# Side chains at an antibody interface with acetyl-CoA carboxylase

The target was acetyl-CoA carboxylase from Bacillota, possibly a single domain of it.

Target sequence: MNKDLEIIEGRIELLFKRVPGTQYRINVVNDRFDHTYNFFFQSQPQHQRIKSVPLHTYQEYDLSKLERLIEKLKTYTALNIEYTGFAGQKWPNSGKSIQNKVRNDEN

Starting antibody Fv, numbered sequentially along each chain: VH: EVQLVQSGAEVKKPGESLKISCKGSGYTDTRLILGWVRQMPGKGLEWMGLIVFSVSIAEYSPSFQGQVTISADKSITTAYLQWSSLKASDTAMYYCARYGRIKTPAADSWGQGTLVTVSS VL: DIVMTQTPLSSPVTLGQPASISCRSSQSLLFRDGKNYLSWLQQRPGQPPRLLIYEASKRFSGVPDRFSGSGAGTDFTLKISRVEAEDVGVYYCMQDLHSPYTFGGGTKVEIK

In silico complex, binder last:
């Protein structure tokens, strides 16, 4: 967990240029095939397509551990965090529904 | 209580290589980010680049890209600035500084400086 | 590159009197998170720089309250309310909004 967080945070520091007019977010993808949680840094300049750059692959395929990692990450950054591949899931500790982005292959 | 201790002054000839160091003392956090800043004699400050220790990735100012190498050894909490072939124009004071993360200020800690003199 | 312009180049000041240093950036340093990515550094003769002010107006730990920063966007000011002998040195503004990070040209404060 500490190593995973350090890598994610370090790469955000390199990628987050704070360009005016650019939207920034983190996307967490539930890779059901590889049993990993994949973190991406997304930037979208005005009138351009989203650019998505890998941050880290979290190998601990346990939603409770992911929840703890996300809570620590939120103390580091105020960037919005989006979730893909978590349809119908809730965070084990908080009990809140995960704000899932729908993908066709999730069905 | 965080201290940055740099290697000692260097006197070199053009064409020689050089590697100077900046050691973080009192750090227990591997999320360290150290930047290098040049000050030419009688001149102001110039940001050269930085290294993110957690991923061992350097970012360079375009003016210094390809001119120097920035690296780190996490096991001893040390960053390096390296030239493969020095020029007389590399004569300057070189500082390292800690660059903060989102929650801490940039350049909140500075090393004592390493004077590099390159002369024929 | 964000160009940082400081005025004056030199500020001779009588002990106990105020000093004011201006920094102007070629682009706004205010990001949508509400922060101005502008810092003020002090470099005393023969010493490394040290941080005085960050986020345009926040005093760093251990910095006397006679130092204050103000401004937003592209125009920033460092004030020393009553200059002391130990305040002699060169003052730099610095931005860390966009790489490459850049510094102003410096303002020398000296006692006349």
């Amino acid at each position: 967990m500490n190593k995973d967080l350090e890598i994610i945070e370090g790469r955000i520091e390199l990628l987050f240029k704070r360009v005016p007019g650019t939207q920034y977010r983190i996307n967490v993808v539930n890779d059901r095939f590889d049993h990993t949680y994949n973190f991406f840094f997304q930037s979208q300049p005005q009138h351009q397509r989203i650019k998505s750059v890998p941050l880290h692959t979290y190998q601990e395929y346990d939603l409770s551990k992911l929840e703890r990692l996300i809570e620590k990450l939120k103390t580091y950054t105020a960037l919005n965090i989006e979730y893909t591949g978590f349809a119908g899931q809730k965070w084990p500790n908080s009990g809140k529904s995960i704000q899932n982005k729908v993908r066709n292959d999730e069905n | 209580e965080v201290q940055l201790v740099q290697s000692g002054a260097e006197v070199k000839k053009p064409g020689e290589s050089l590697k100077i160091s900046c050691k973080g003392s009192g750090y227990t956090d591997t999320r360290l980010i150290l930047g290098w800043v040049r000050q030419m004699p009688g001149k102001g400050l110039e940001w050269m680049g930085l290294i993110v220790f957690s991923v061992s990735i350097a970012e360079y100012s375009p003016s210094f890209q390809g001119q120097v190498t920035i690296s780190a050894d996490k096991s001893i909490t040390t960053a390096y600035l390296q030239w493969s072939s020095l020029k007389a124009s590399d004569t300057a004071m070189y500082y390292c500084a800690r660059y903060g993360r989102i929650k801490t200020p940039a350049a909140d800690s500075w090393g004592q400086g390493t004077l590099v003199t390159v002369s024929s | 590159d964000i160009v940082m312009t400081q005025t004056p180049l030199s500020s001779p000041v009588t002990l106990g009197q105020p000093a004011s240093i201006s920094c102007r950036s070629s682009q706004s340093l205010l990001f949508r998170d509400g922060k101005n990515y502008l810092s003020w550094l002090q470099q005393r003769p023969g010493q490394p720089p040290r941080l005085l002010i960050y986020e345009a107006s926040k005093r760093f730990s251990g910095v006397p309250d006679r130092f204050s920063g103000s401004g937003a966007g592209t125009d920033f000011t460092l004030k020393i309310s009553r200059v002391e002998a130990e305040d002699v040195g060169v003052y730099y503004c610095m931005q860390d909004l966009h790489s490459p990070y850049t510094f102003g040209g410096g303002t020398k404060v000296e006692i006349k």

Every structure and binding outcome here was computed rather than measured.

## The heavy chain on the helix, the light chain on the loop

Round 1 made heavy V52L, where valine had rested against G10 and L14 on a target helix. The predicted consequence was much weaker binding. No reliable pose emerged, but leucine probably needed more room than this close approach to the helix allowed.

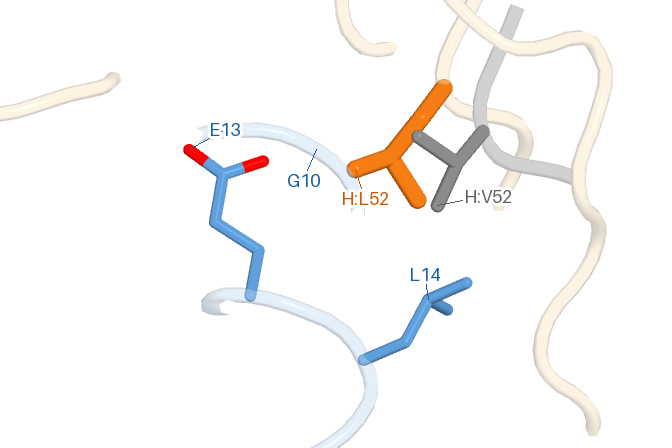
Heavy V52L beside target G10, E13 and L14, with the old side chain gray, the new one orange and target residues blue. These views use one predicted model apiece and draw its polar contacts as dashes; some don't hold up in repeat predictions, and the text doesn't count them.

Round 2 introduced light Y37W, replacing a tyrosine that lay against target R18 and hydrogen-bonded to it. The mutation appeared to impair modelled binding. The variant could not be placed with confidence; presumably the larger indole could not reproduce the phenol's fit.

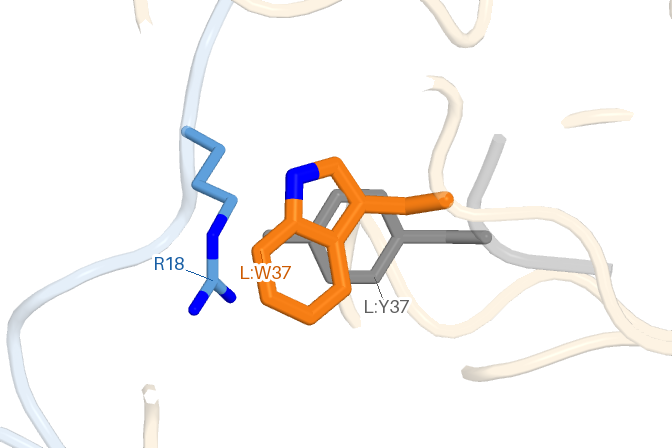
Light Y37W beside target R18.

Round 3 combined heavy S54K, light Y37W and light H98E. The serine had touched target E6 and hydrogen-bonded to its backbone, while the tyrosine met target R18 and the histidine target K17. This variant was predicted to bind far worse and gave no dependable pose. The loss exceeded that of Y37W alone, implicating one or both companions.

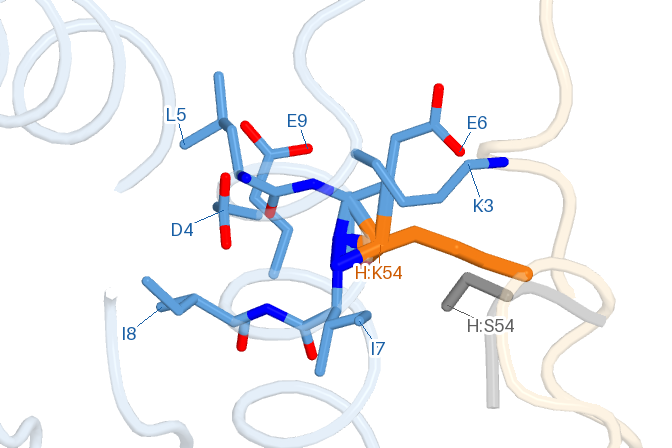
Heavy S54K beside target residues K3 through E9.

Round 4 tried light F31E, whose original ring had nestled among target F16, R18 and Y24. When evaluated, the mutation hurt computed binding badly. Its geometry was uncertain, but any attraction to the arginine apparently could not repay lost aromatic packing and the burial of a carboxylate.

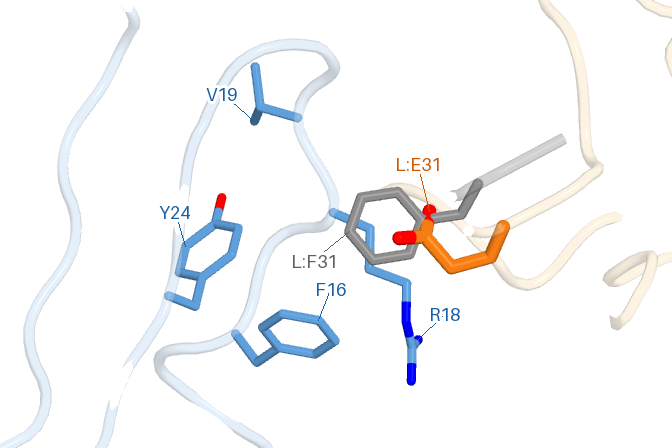
Light F31E beside target F16, R18, V19 and Y24.

Round 5 brought together heavy I102V, light F31H and light S99G. The isoleucine had leaned on target Y76 and T77, the phenylalanine on target F16, R18 and Y24, and the serine had grazed target K17. The variant was a much weaker predicted binder than the current lead. Without a trustworthy pose no single mutation could be blamed, though both I102V and F31H reduced nonpolar surface.

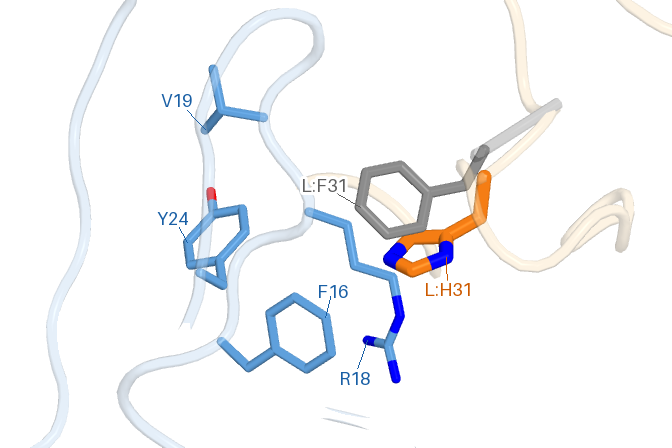
Light F31H, laid onto the earlier design's pose, beside target F16, R18, V19 and Y24.

## The edges near target E6 and K17

Round 6 made heavy T30R at a threonine that had hydrogen-bonded to target E6. The mutation seemed to leave predicted affinity about intact. Arginine lay against that glutamate without forming a salt bridge, suggesting an even exchange of modest contacts.

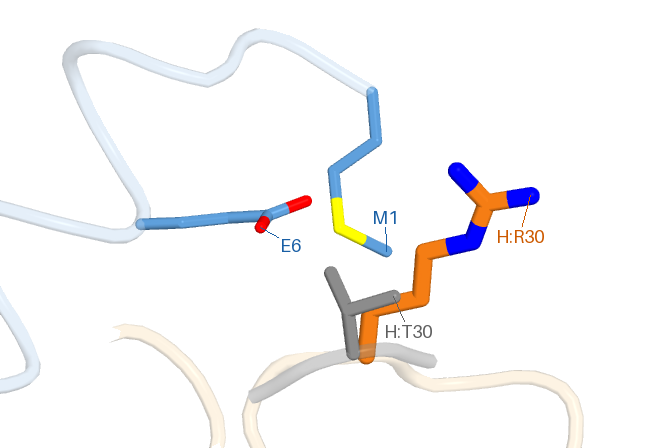
Heavy T30R beside target M1 and E6.

Round 7, light H98A, removed the ring that had rested on target K17. As a result, computed binding worsened. The placement was unreliable, but alanine may have been too short to reach this target loop.

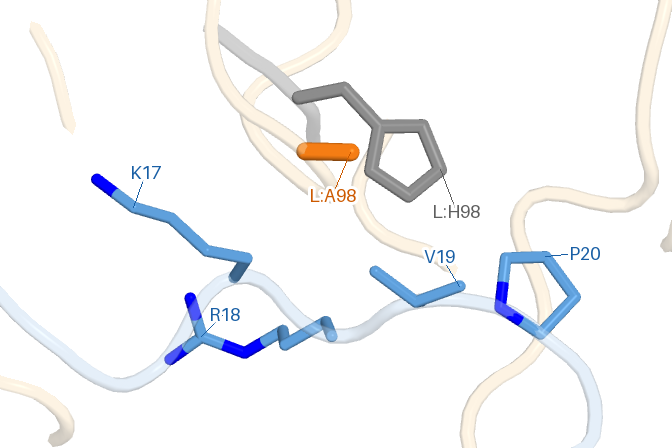
Light H98A beside target K17, R18, V19 and P20.

## Around target E13, R18 and Y76

Round 8 introduced heavy R101N, where arginine had stretched along target E13 and Y76. This appeared to impair modelled binding severely. No convincing complex formed, and asparagine plausibly lacked both the reach and the positive charge suited to an acidic neighbourhood.

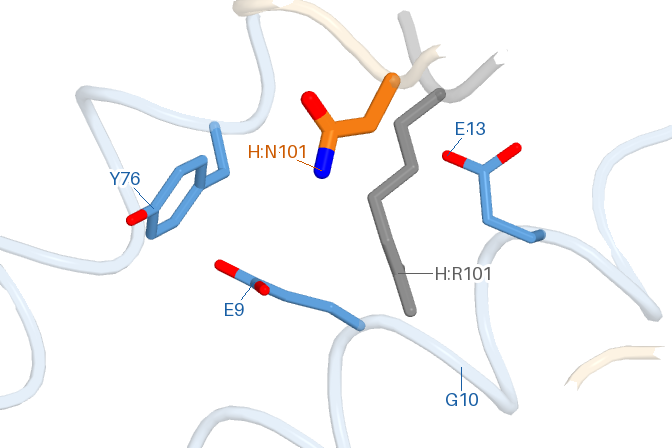
Heavy R101N beside target E9, G10, E13 and Y76.

Round 9 replaced the same arginine, and its contacts with target E13 and Y76, through heavy R101D. This variant too was expected to bind far worse. Its pose was unsettled, but a short acid would probably have lost the packing and been repelled by target E13.

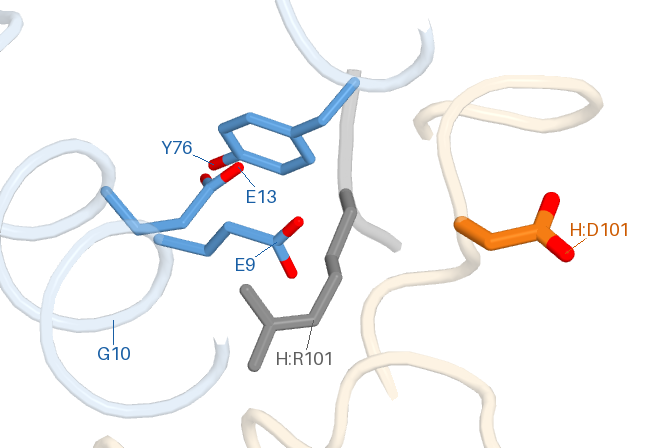
Heavy R101D, laid onto the earlier design's pose, beside target E9, G10, E13 and Y76.

Round 10, light Y37A, took away the ring and hydroxyl that had engaged target R18. On evaluation, it hurt predicted binding greatly, leaving no credible pose. Since tryptophan had cost less, an aromatic face against the arginine probably mattered, with tyrosine the better fit.

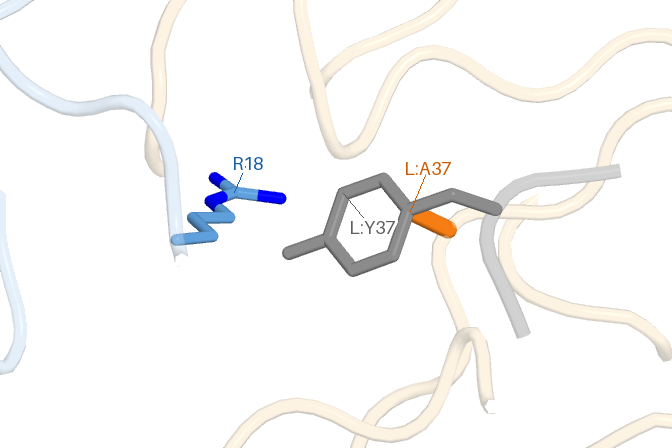
Light Y37A beside target R18.

Round 11 made heavy I102M, still on the starting design, where isoleucine had contacted target Y76 and T77. The variant was a stronger predicted binder and became the current lead. Methionine kept those neighbours and reached target I12, F16 and L79, while its backbone hydrogen-bonded to target E13 and R18. Its flexible, unbranched chain likely entered a hydrophobic recess that isoleucine had only bordered.

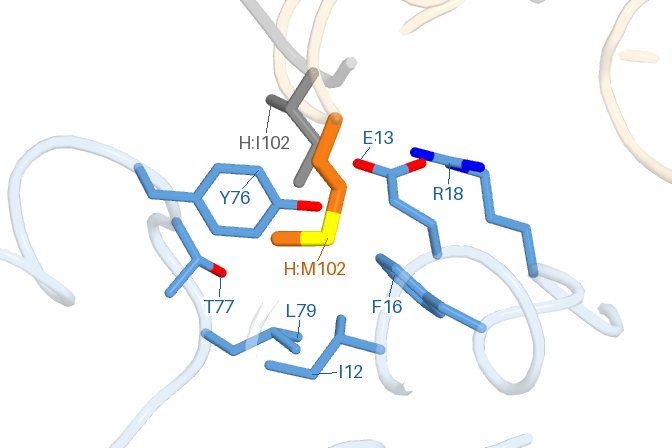
Heavy I102M beside target I12, E13, F16, R18, Y76, T77 and L79.

## The aromatic patch and the helix face

Round 12 repeated light F31E with heavy M102 in place, again replacing the ring that had met target F16, R18 and Y24. It seemed to diminish computed affinity sharply. No pose was dependable, and the repeat suggested that better packing elsewhere could not substitute for this ring.

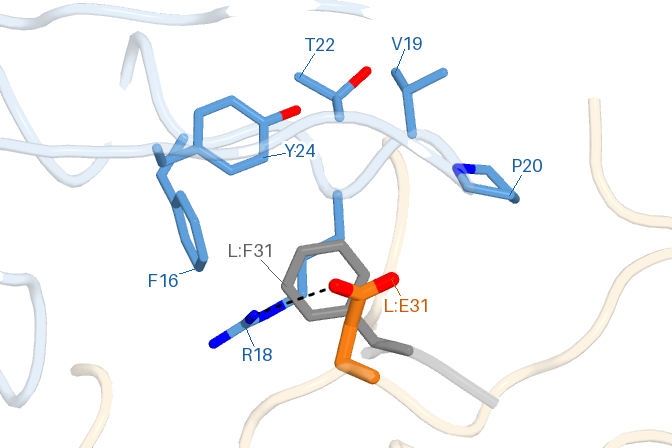
Light F31E beside target F16, R18, V19, P20, T22 and Y24.

Round 13 tried heavy V55M at a valine seated on target I7 and G10. The effect was a steep fall in predicted binding. The structure was too uncertain to show why, though a long, flexible chain may have suited this helix face less than a compact, β-branched one.

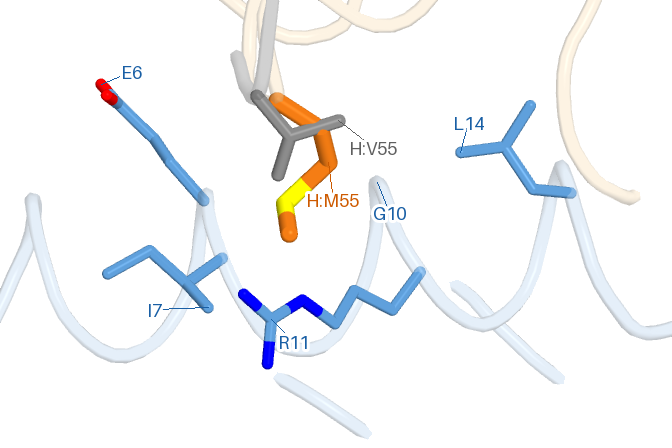
Heavy V55M, laid onto the earlier design's pose, beside target E6, I7, G10, R11 and L14.

Round 14 combined heavy I33D, S54H and M102Y. The isoleucine had touched target E13, the serine had bonded to the backbone of target E6, and the methionine had occupied the recess by target F16 and Y76. Together they appeared to impair modelled binding, with no secure placement. Charge repulsion at target E13 or crowding by either ring was plausible, but the effects could not be separated.

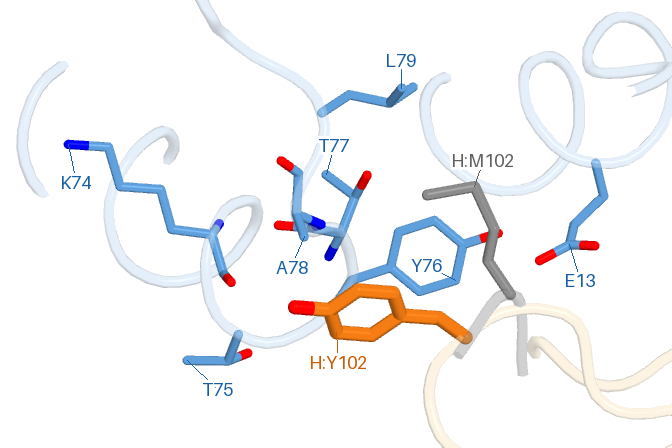
Heavy M102Y, laid onto the earlier design's pose, beside target E13 and K74 through L79.

Round 15 made heavy T30K, replacing the threonine hydrogen-bonded to target E6. This variant was predicted to bind about as well as the current lead and was not kept. Lysine merely brushed the glutamate, so, as with arginine, the hydrogen bond looked dispensable.

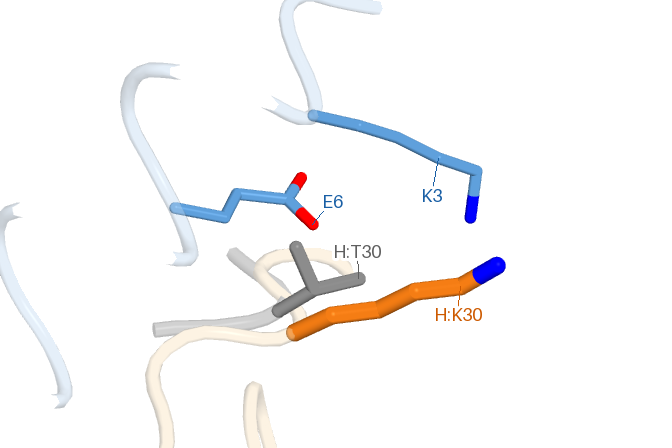
Heavy T30K beside target K3 and E6.

## From the helix into the R18 loop

Round 16 combined heavy V55I, light R32D and light H98Q. The valine had sat on target I7 and G10, the arginine had skimmed target G21, T22 and Q23, and the histidine had leaned on target K17. Evaluated together, they helped predicted binding, and all joined heavy M102 in the current lead.

Isoleucine kept the β-branch and extended its packing to target R11 and L14. Aspartate hydrogen-bonded to the backbone of target G21, and glutamine lightly touched target K17 through P20. Fuller helix coverage and the new hydrogen bond were both plausible contributors, but no mutation was tested alone.

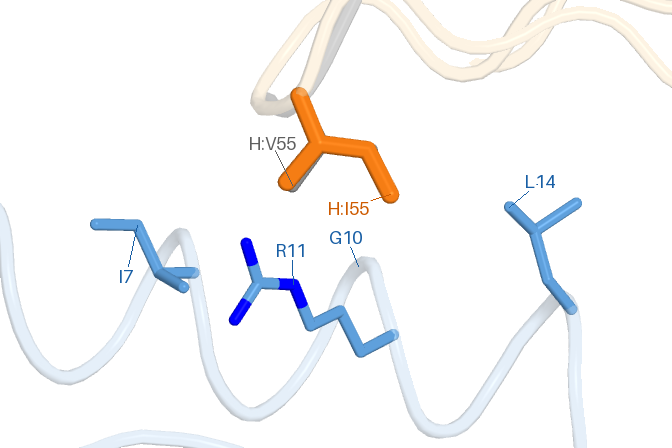
Heavy V55I beside target I7, G10, R11 and L14.

Round 17 introduced heavy R101K; in the current lead, this arginine lay close to the likewise positive target R18. The mutation seemed to enhance computed affinity and was kept. Lysine lay against target F16 and R18 and hydrogen-bonded to the backbone of target E13, while its own backbone bonded to target E13 and R18. Elsewhere, heavy R31 gained contact with target Y76, and the backbones of light D96 and L97 bonded to target R18. Lysine probably preserved the reach and charge that asparagine and aspartate lacked, while its smaller tip let the target's arginine settle.

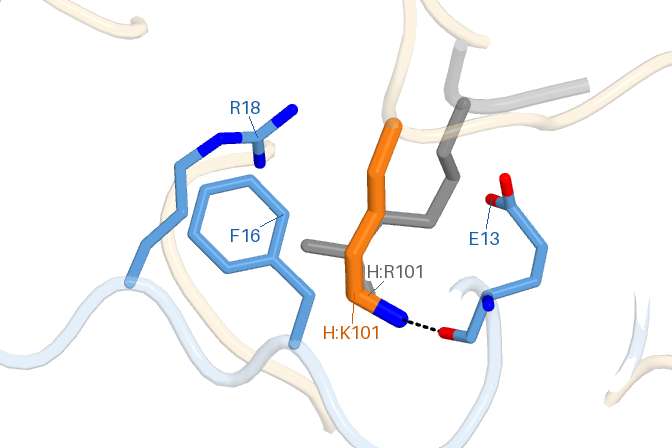
Heavy R101K beside target E13, F16 and R18.

## The whole interface

The best design carried heavy V55I, R101K and I102M with light R32D and H98Q, and was predicted to bind far better than the start, with a confidently modelled interface.

Final sequence: VH: EVQLVQSGAEVKKPGESLKISCKGSGYTDTRLILGWVRQMPGKGLEWMGLIVFSISIAEYSPSFQGQVTISADKSITTAYLQWSSLKASDTAMYYCARYGKMKTPAADSWGQGTLVTVSS VL: DIVMTQTPLSSPVTLGQPASISCRSSQSLLFDDGKNYLSWLQQRPGQPPRLLIYEASKRFSGVPDRFSGSGAGTDFTLKISRVEAEDVGVYYCMQDLQSPYTFGGGTKVEIK

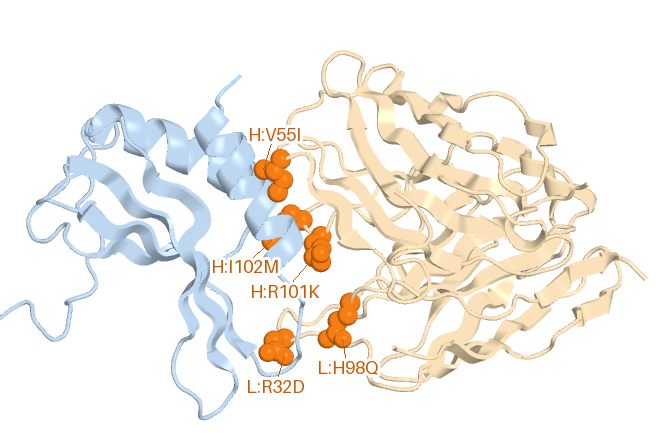
The final complex, with the target pale blue, the binder pale orange and side chains that differ from the start as orange spheres.

Along the target helix from I7 to L14, the predictions favored compact, β-branched hydrophobic residues: valine at heavy 52 and isoleucine or valine at heavy 55. Near target E13, F16 and R18 they favored a long, slim cation at heavy 101, followed by a flexible methionine at heavy 102 reaching target F16, Y76 and L79. Around target R18 they favored phenylalanine at light 31 and tyrosine at light 37, while light D32 and Q98 were supported only in combination with heavy I55. Heavy R31, E59 and K74 formed modelled salt bridges with target E9, K17 and E6, respectively, but were never varied.

Heavy 30 tolerated long cations without benefit. The predictions argued against leucine at heavy 52, methionine at heavy 55, short polar or acidic residues at heavy 101, an acid at light 31, tryptophan at light 37, and trimming light 37 or 98 to alanine.